The target is a CopY family transcriptional regulator from Candidatus Roizmanbacteria, and the sequence used here may represent a single domain of the protein.

Target sequence: METRVLGDLEQQVMNIVWKCNGCSVRDVVIEIKKKKKIAYTTVATILQRLFDKKVVDRKVQKKGYWYFPRISKESYIKTLAKSFLQKMTHSFGDVAIASFAESLESLPKDKKKYLLQLLKNQK

Starting binder, an 84-residue minibinder: DLRGLFKIMKSTLFIVEDDDDEVSKELYEELEKLEEKFLKVLNDDDDDDDDEEKRIAIMEIAAKYLFALPKVFEILEEKKKKKN

Computed backbone of the complex, before any changes:
Amino acid sequence: METRVLGDLEQQVMNIVWKCNGCSVRDVVIEIKKKKKIAYTTVATILQRLFDKKVVDRKVQKKGYWYFPRISKESYIKTLAKSFLQKMTHSFGDVAIASFAESLESLPKDKKKYLLQLLKNQK
Amino acid sequence: DLRGLFKIMKSTLFIVEDDDDEVSKELYEELEKLEEKFLKVLNDDDDDDDDEEKRIAIMEIAAKYLFALPKVFEILEEKKKKKN
Repeated sequence: METRVLGDLEQQVMNIVWKCNGCSVRDVVIEIKKKKKIAYTTVATILQRLFDKKVVDRKVQKKGYWYFPRISKESYIKTLAKSFLQKMTHSFGDVAIASFAESLESLPKDKKKYLLQLLKNQK
Repeated sequence: DLRGLFKIMKSTLFIVEDDDDEVSKELYEELEKLEEKFLKVLNDDDDDDDDEEKRIAIMEIAAKYLFALPKVFEILEEKKKKKN
């Protein structure tokens, strides 16, 4: 579950949760409404989904839930990068390996070295 | 599972978009262009039999996206240090 890619609206809500130290549904609604129209019930549903996916936690506060990140932004992006590489290899196989190697030769040296280190299983 | 690659690119784009400093804005524009090219090739239905050439184009765009990720990690690490 933790490696699932969030949908568009889920990611927008999660971005807000990463910025706050305990967000209510109302707090998230206020932030999203700065950019687009959204219903309170829609945000509540999204926060519940994020909780079910174990990317946020929640605590009972006063008169509702307060949501907190369970996974950091950095950790989430690392899981995205791993998933992206896995899907590339699965989708393109040997052709991907050959084309990827050729693309590496065209990169500036600093980017090439960094990317090669990632591919060497940084663990 | 090319749609999965697109979903990951879009999710990353939303994360970078949320930051409003100048370095993140330049990275966002770079990633946005890659996403747009990827989606255009992925949705290219004007070719009936679009086998290897289309797959190579998509793979090159995906590789360029992967090459941009080190900069995303650097920006996130620096912002983490500033918050601490």

The site is mostly helical. It includes the nonpolar target residues I77, A81, F84, M88, F92 and F100, along with polar ones such as D8, Q11, N15, K19 and K73. The binder meets it with its first and third helices.

All structures and binding effects here are computed estimates that await experimental confirmation. Substitutions are always in the binder, and each variant is built on and compared with the reference, the best design so far.

## Variant 1: S11T/I15F/P70K

Scoring S11T/I15F/P70K suggests poorer binding to the target. In the starting binder, S11 only grazes the target, I15 nestles among target Q11, W18, K73, Y76 and I77, and P70 rests against target Y114. A phenyl ring may be too bulky at position 15, but the variant cannot be placed reliably, so the cause remains open.

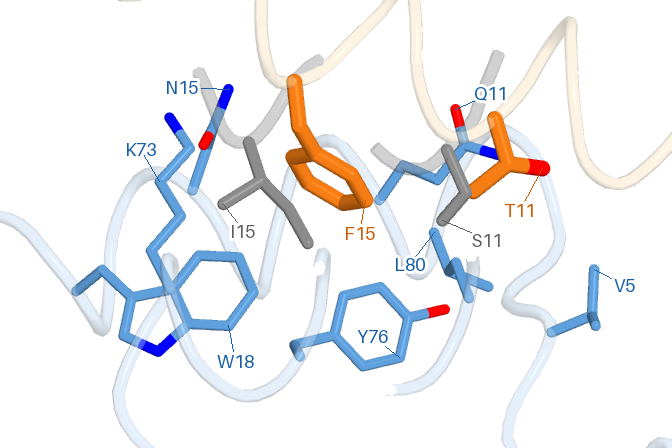
Binder I15F and S11T near target Q11, W18, K73 and Y76, with old side chains in gray, new ones in orange and target residues in blue. In every panel, a dashed line is a polar contact in that particular model; the text follows the consensus of the predictions, so the two can differ.

## Variant 2: D1L/D18T/A62N

D1L/D18T/A62N appears, in the calculation, to compromise binding severely. Binder D1 is peripheral, whereas D18 forms a salt bridge with target K19 and A62 sits against target F84 and M88. No dependable structure emerges for the variant. Removing the charge at 18 and putting a polar amide into a nonpolar contact at 62 are both plausible costs.

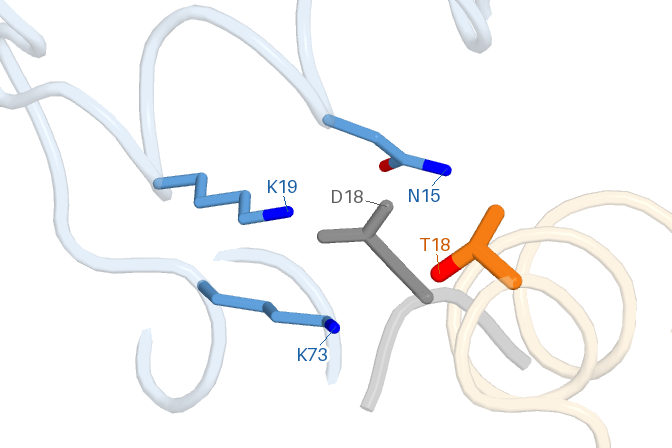
Binder D18T with target N15, K19 and K73.

## Variant 3: I8V

For I8V, the model expects binding to fall. Binder I8 lies among target V5, L80, S83, F84 and K87. Valine keeps the branched shape but is one carbon shorter. Its placement is uncertain, yet this is the only change, which suggests that the full reach of isoleucine is needed to fill the space.

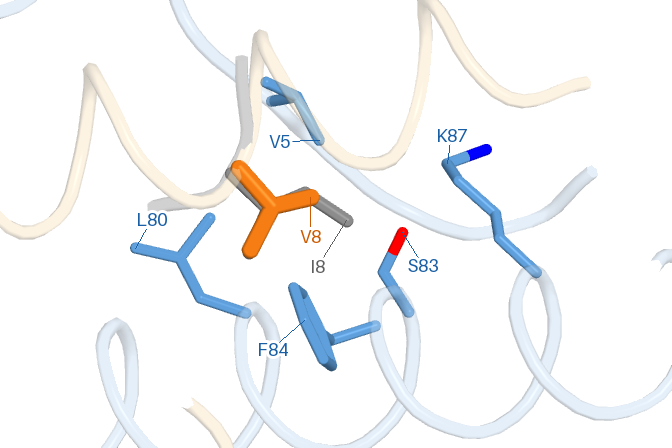
Binder I8V with target V5, L80, S83, F84 and K87.

## Variant 4: L5Y/F14H

The predicted grip of the L5Y/F14H variant on the target loosens sharply. Binder L5 contacts target F84, K87 and M88, while F14 lies across target D8, Q11 and Q12. Both replacements bring polar groups to positions that were purely nonpolar, and tyrosine adds bulk. With no trustworthy model of the complex, neither can be singled out.

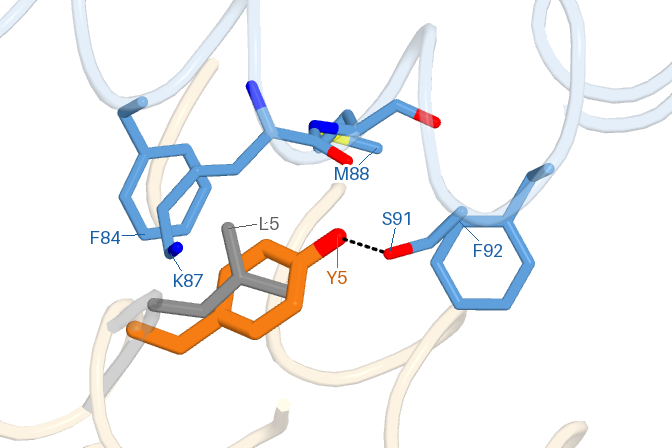
Binder L5Y with target F84, K87, M88 and F92.

## Variant 5: L5M/F67V/E74R

Variant L5M/F67V/E74R, scored against the target, shows a predicted gain in affinity. Binder M5 keeps leucine's partners, target F84, K87 and M88, with a more flexible chain. V67 retains target L107 but gives up phenylalanine's contacts with S103 and L115. Binder E74 had no steady partner, whereas R74 forms a salt bridge with target D110.

The new charge pair may help, even though binder K71 now approaches the like-charged target K111, but the three substitutions share the credit. This variant becomes the reference.

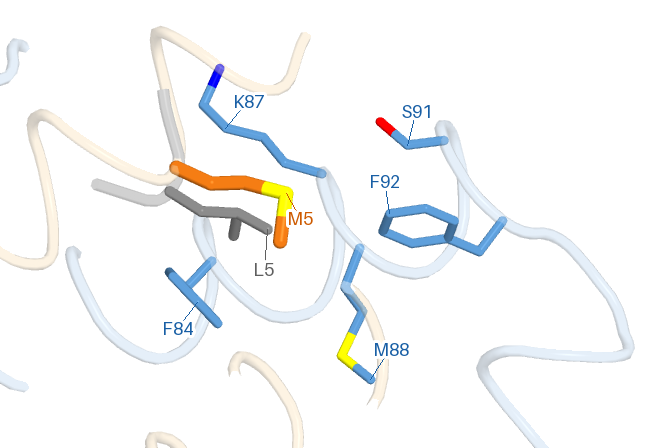
Binder L5M with target F84, K87, M88 and F92.

## Variant 6: F14Y/A63E/V67T

Scoring F14Y/A63E/V67T suggests essentially unchanged binding. Binder Y14 reproduces the contacts of phenylalanine, including the backbone hydrogen bond to target N15. E63 stays against target F100 and adds a hydrogen bond to S99, while T67 touches target L107 as valine did. These positions seem to tolerate some polarity, although opposing effects could cancel. The reference stands.

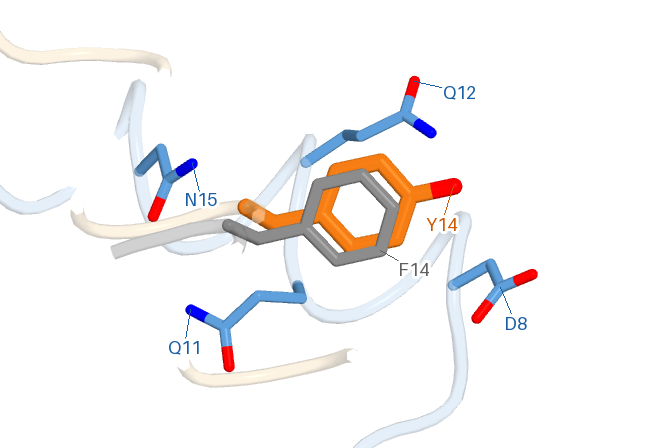
Binder F14Y with target D8, Q11, Q12 and N15.

## Variant 7: L69M

In the prediction, L69M appears to boost binding. Both leucine and methionine touch target A81, and the unbranched methionine may settle more easily against this small residue. The unfavorable approach of binder K71 to target K111 also disappears, so the benefit could be partly indirect. L69M is carried forward.

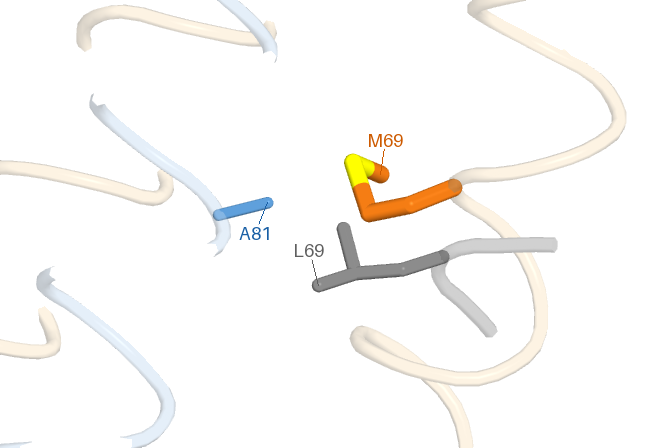
Binder L69M with target A81.

## Variant 8: K7Q/F14M

For K7Q/F14M, the model expects binding to rise. Binder K7 only brushed target V5. Q7 lies against it and forms hydrogen bonds with target D8 and the backbone of L6, a role well suited to an amide. M14 still covers target D8, Q11 and Q12, though the backbone bond to N15 is absent from this model, and binder F73 picks up target A81.

The glutamine's bonds offer a likely explanation, but it is not tested alone. Both substitutions join the reference.

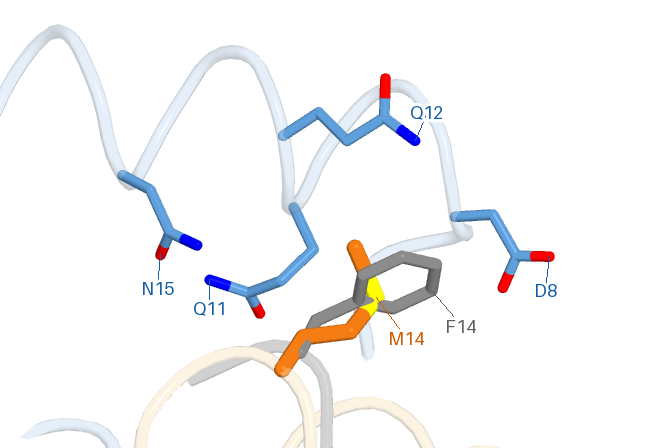
Binder F14M with target D8, Q11, Q12 and N15.

## Variant 9: Q7Y/A62F

The modelled grip of the Q7Y/A62F variant loosens greatly. Binder Y7 loses glutamine's hydrogen bonds and hardly reaches target V5. F62 keeps target F84 and M88 and extends to F92, but binder L2 loses its own contact with F92. The large ring may crowd a space suited to alanine, adding to the loss at position 7.

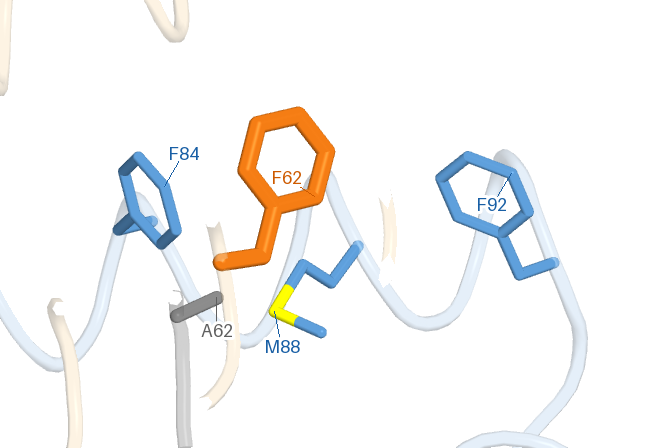
Binder A62F with target F84, M88 and F92.

## Variant 10: M59F/A63S

Variant M59F/A63S shows a computed loss in affinity. Binder M59 reaches target F92, I97 and F100, whereas F59 trades I97 for M88 and A96. S63 meets target F100, where alanine made only glancing contacts. Meanwhile, binder I56 and E60 both lose target F100, and E60 also loses L104. The rigid ring may fit less well than methionine and displace its neighbors, though serine could contribute.

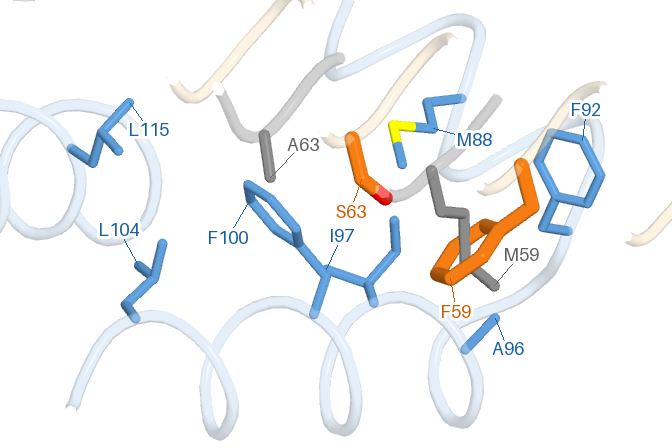
Binder M59F and A63S with target M88, F92, A96, I97 and F100.

## Variant 11: I15V/L66Y

Scoring I15V/L66Y suggests much poorer binding. Binder V15 keeps target Y76 and I77 but no longer reaches Q11, W18 or K73. Y66 retains leucine's partners, target F84, L85 and L115, and adds A81 and M88, bringing a hydroxyl into nonpolar surroundings. An underfilled space at 15 and an overfilled one at 66 could each explain the drop.

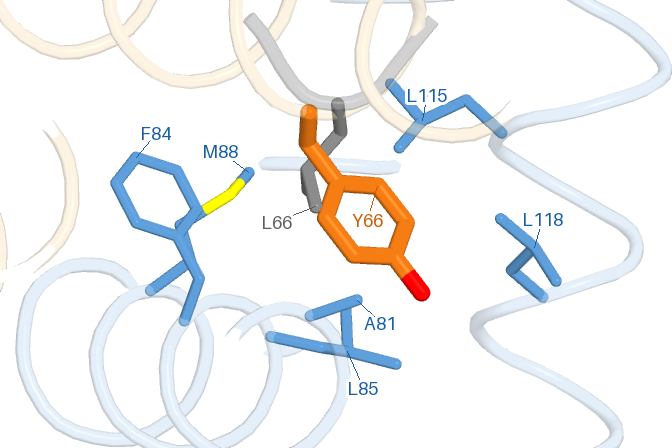
Binder L66Y with target A81, F84, L85, M88 and L115.

## Variant 12: S11N/D47K

By the model's estimate, S11N/D47K appears to boost binding. Binder N11 preserves serine's hydrogen bond to the backbone of target L6 and is long enough to touch target Q11, while binder M14 slips away from target D8. Position 47, in a loop, has no steady contact before or after. Asparagine is the more direct explanation, although the charge reversal could act at a distance. Both substitutions are kept.

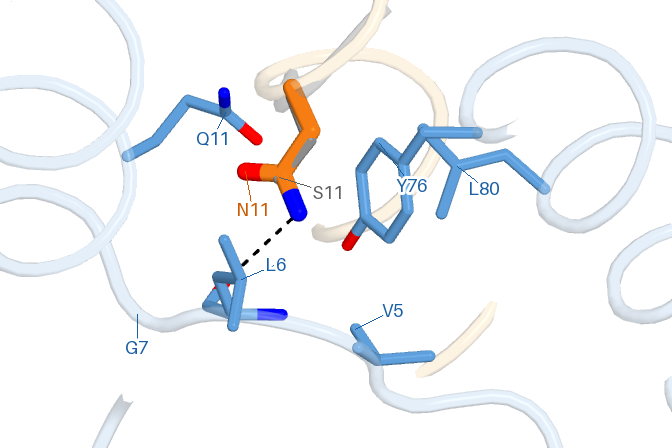
Binder S11N with target V5, L6, G7 and Q11.

## Variant 13: R55M/A68V

For R55M/A68V, the model expects binding to fall steeply. Binder R55 leans on target F92 and donates a hydrogen bond to the backbone of S91. Methionine keeps the F92 contact but cannot supply that bond, and binder M59 and E60 both lose target F100. Arginine may therefore anchor this end of the helix. Position 68 has no lasting target contact, though valine could disturb the binder's own fold.

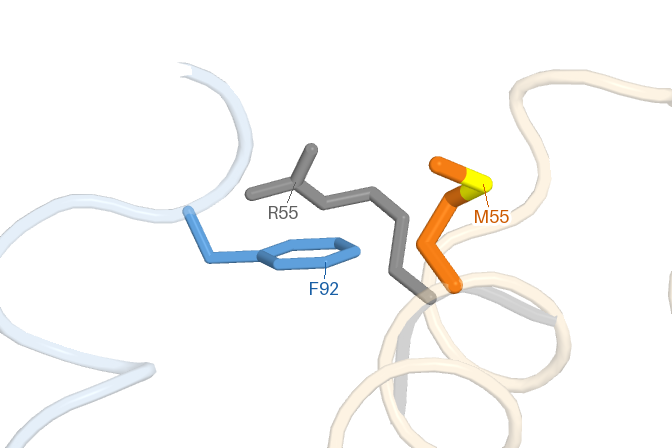
Binder R55M with target F92, the old binder superimposed on the new pose.

## Variant 14: A62S/V72I/E77V

The predicted grip of the A62S/V72I/E77V variant loosens. Binder S62 still touches target F84 and M88, but now presents a hydroxyl to these nonpolar side chains. I72 meets target I77 more fully than valine did, whereas V77 gives up glutamate's contact with target E74. Binder E60 also loses its hydrogen bond to target S106. Burying the hydroxyl is one plausible cost among several.

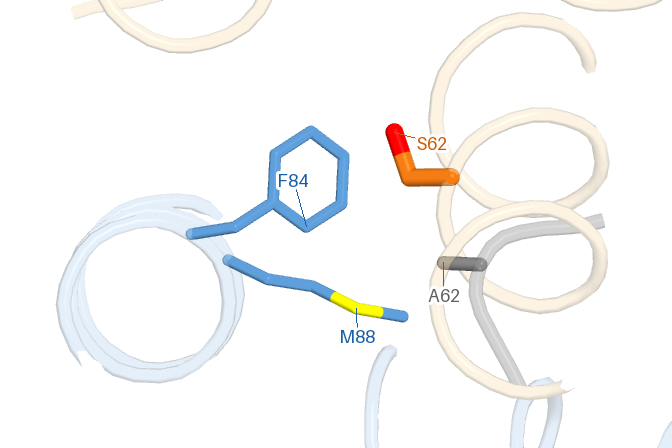
Binder A62S with target F84 and M88.

## Variant 15: M5F/E60Y

Variant M5F/E60Y shows a large predicted loss in affinity. Binder F5 keeps methionine's partners and adds target F92. Binder E60 lay against target F100 and L104 and formed a hydrogen bond with S106, but Y60 has no steady contact at all. That loss could account for the result, although the earlier L5Y variant also leaves a ring at position 5 under suspicion.

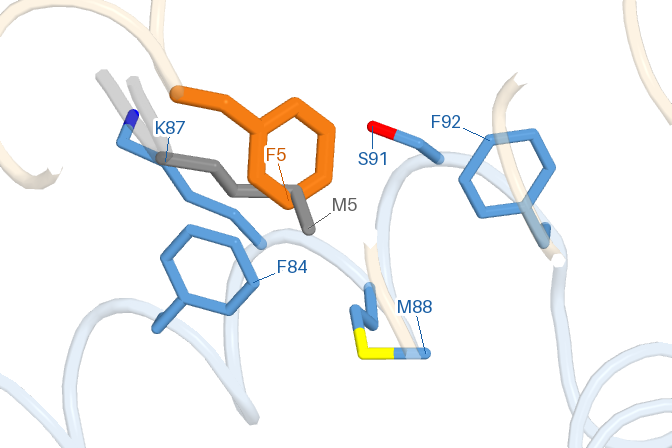
Binder M5F with target F84, K87, M88 and F92.

## Variant 16: M59S

In the calculation, M59S appears to compromise binding. The short, polar serine touches only target V95, giving up methionine's contacts with F92, I97 and F100. Neighboring binder E60 loses target F100, L104 and S106 as well. Because the substitution stands alone, it supports the inference that a long nonpolar side chain holds this region in place.

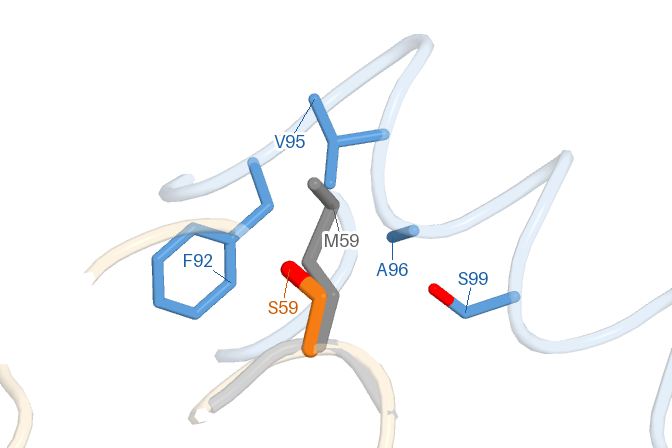
Binder M59S with target F92, V95, A96 and S99, the old binder superimposed on the new pose.

## Variant 17: I56V

For I56V, the model expects binding to hold. Binder V56 touches target F100 just as isoleucine does. The shortening that is costly at position 8 makes little difference here, probably because position 56 is less enclosed by the target. The reference is retained.

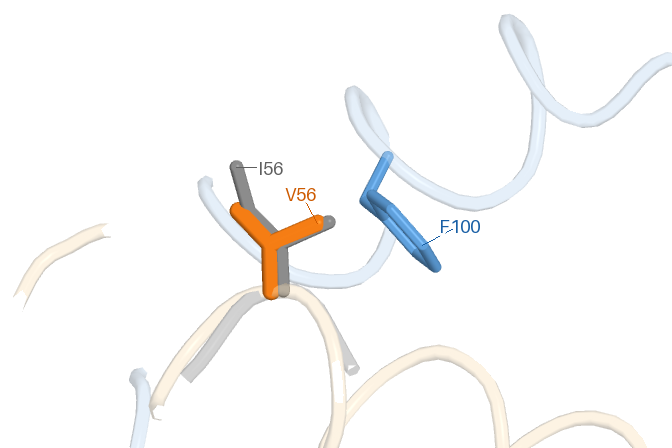
Binder I56V with target F100.

## The resulting design

The best design is variant 12, which carries L5M/K7Q/S11N/F14M/D47K/F67V/L69M/E74R. It is predicted to bind far better than the starting binder, with a confidently modelled interface. The salt bridge first seen between binder R74 and target D110 is not among its final contacts.

Final sequence: DLRGMFQIMKNTLMIVEDDDDEVSKELYEELEKLEEKFLKVLNDDDKDDDDEEKRIAIMEIAAKYLVAMPKVFRILEEKKKKKN

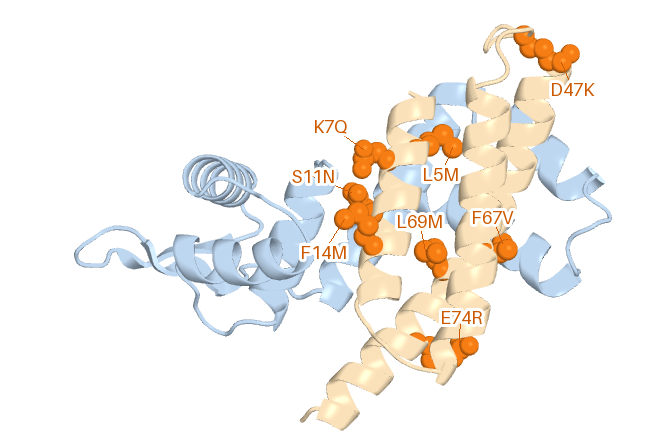
The final complex, with the target in pale blue, the binder in pale orange and side chains that differ from the start as orange spheres.

## What the predictions favor

The predictions favor closely fitted nonpolar side chains along the target surface from I77 to F100. Binder M5, I8, A62 and L66 gather around target F84, M59 spans target F92, I97 and F100, and I15 lies by target W18, Y76 and I77. Single substitutions give the clearest evidence, supporting isoleucine at 8 and methionine at 59 and 69.

Around this core, the favored design supplies specific polar partners. Binder Q7 and N11 bond to the backbone of target L6, R55 to the backbone of target S91, and E60 to target S106. The acidic binder residues D18 and D19 pair with target K19 and K73. Binder positions 14, 56 and 67 appear more forgiving.

The changes to avoid are shortening binder residue 8 or 59 and, on the weaker evidence of combined substitutions, removing these polar partners, replacing I15 or A62, or placing aromatic rings at 5, 59 or 66. Several such rings touch more of the target while their variants are predicted to bind less well, so a side chain that fits its space is a better guide than one that simply reaches further.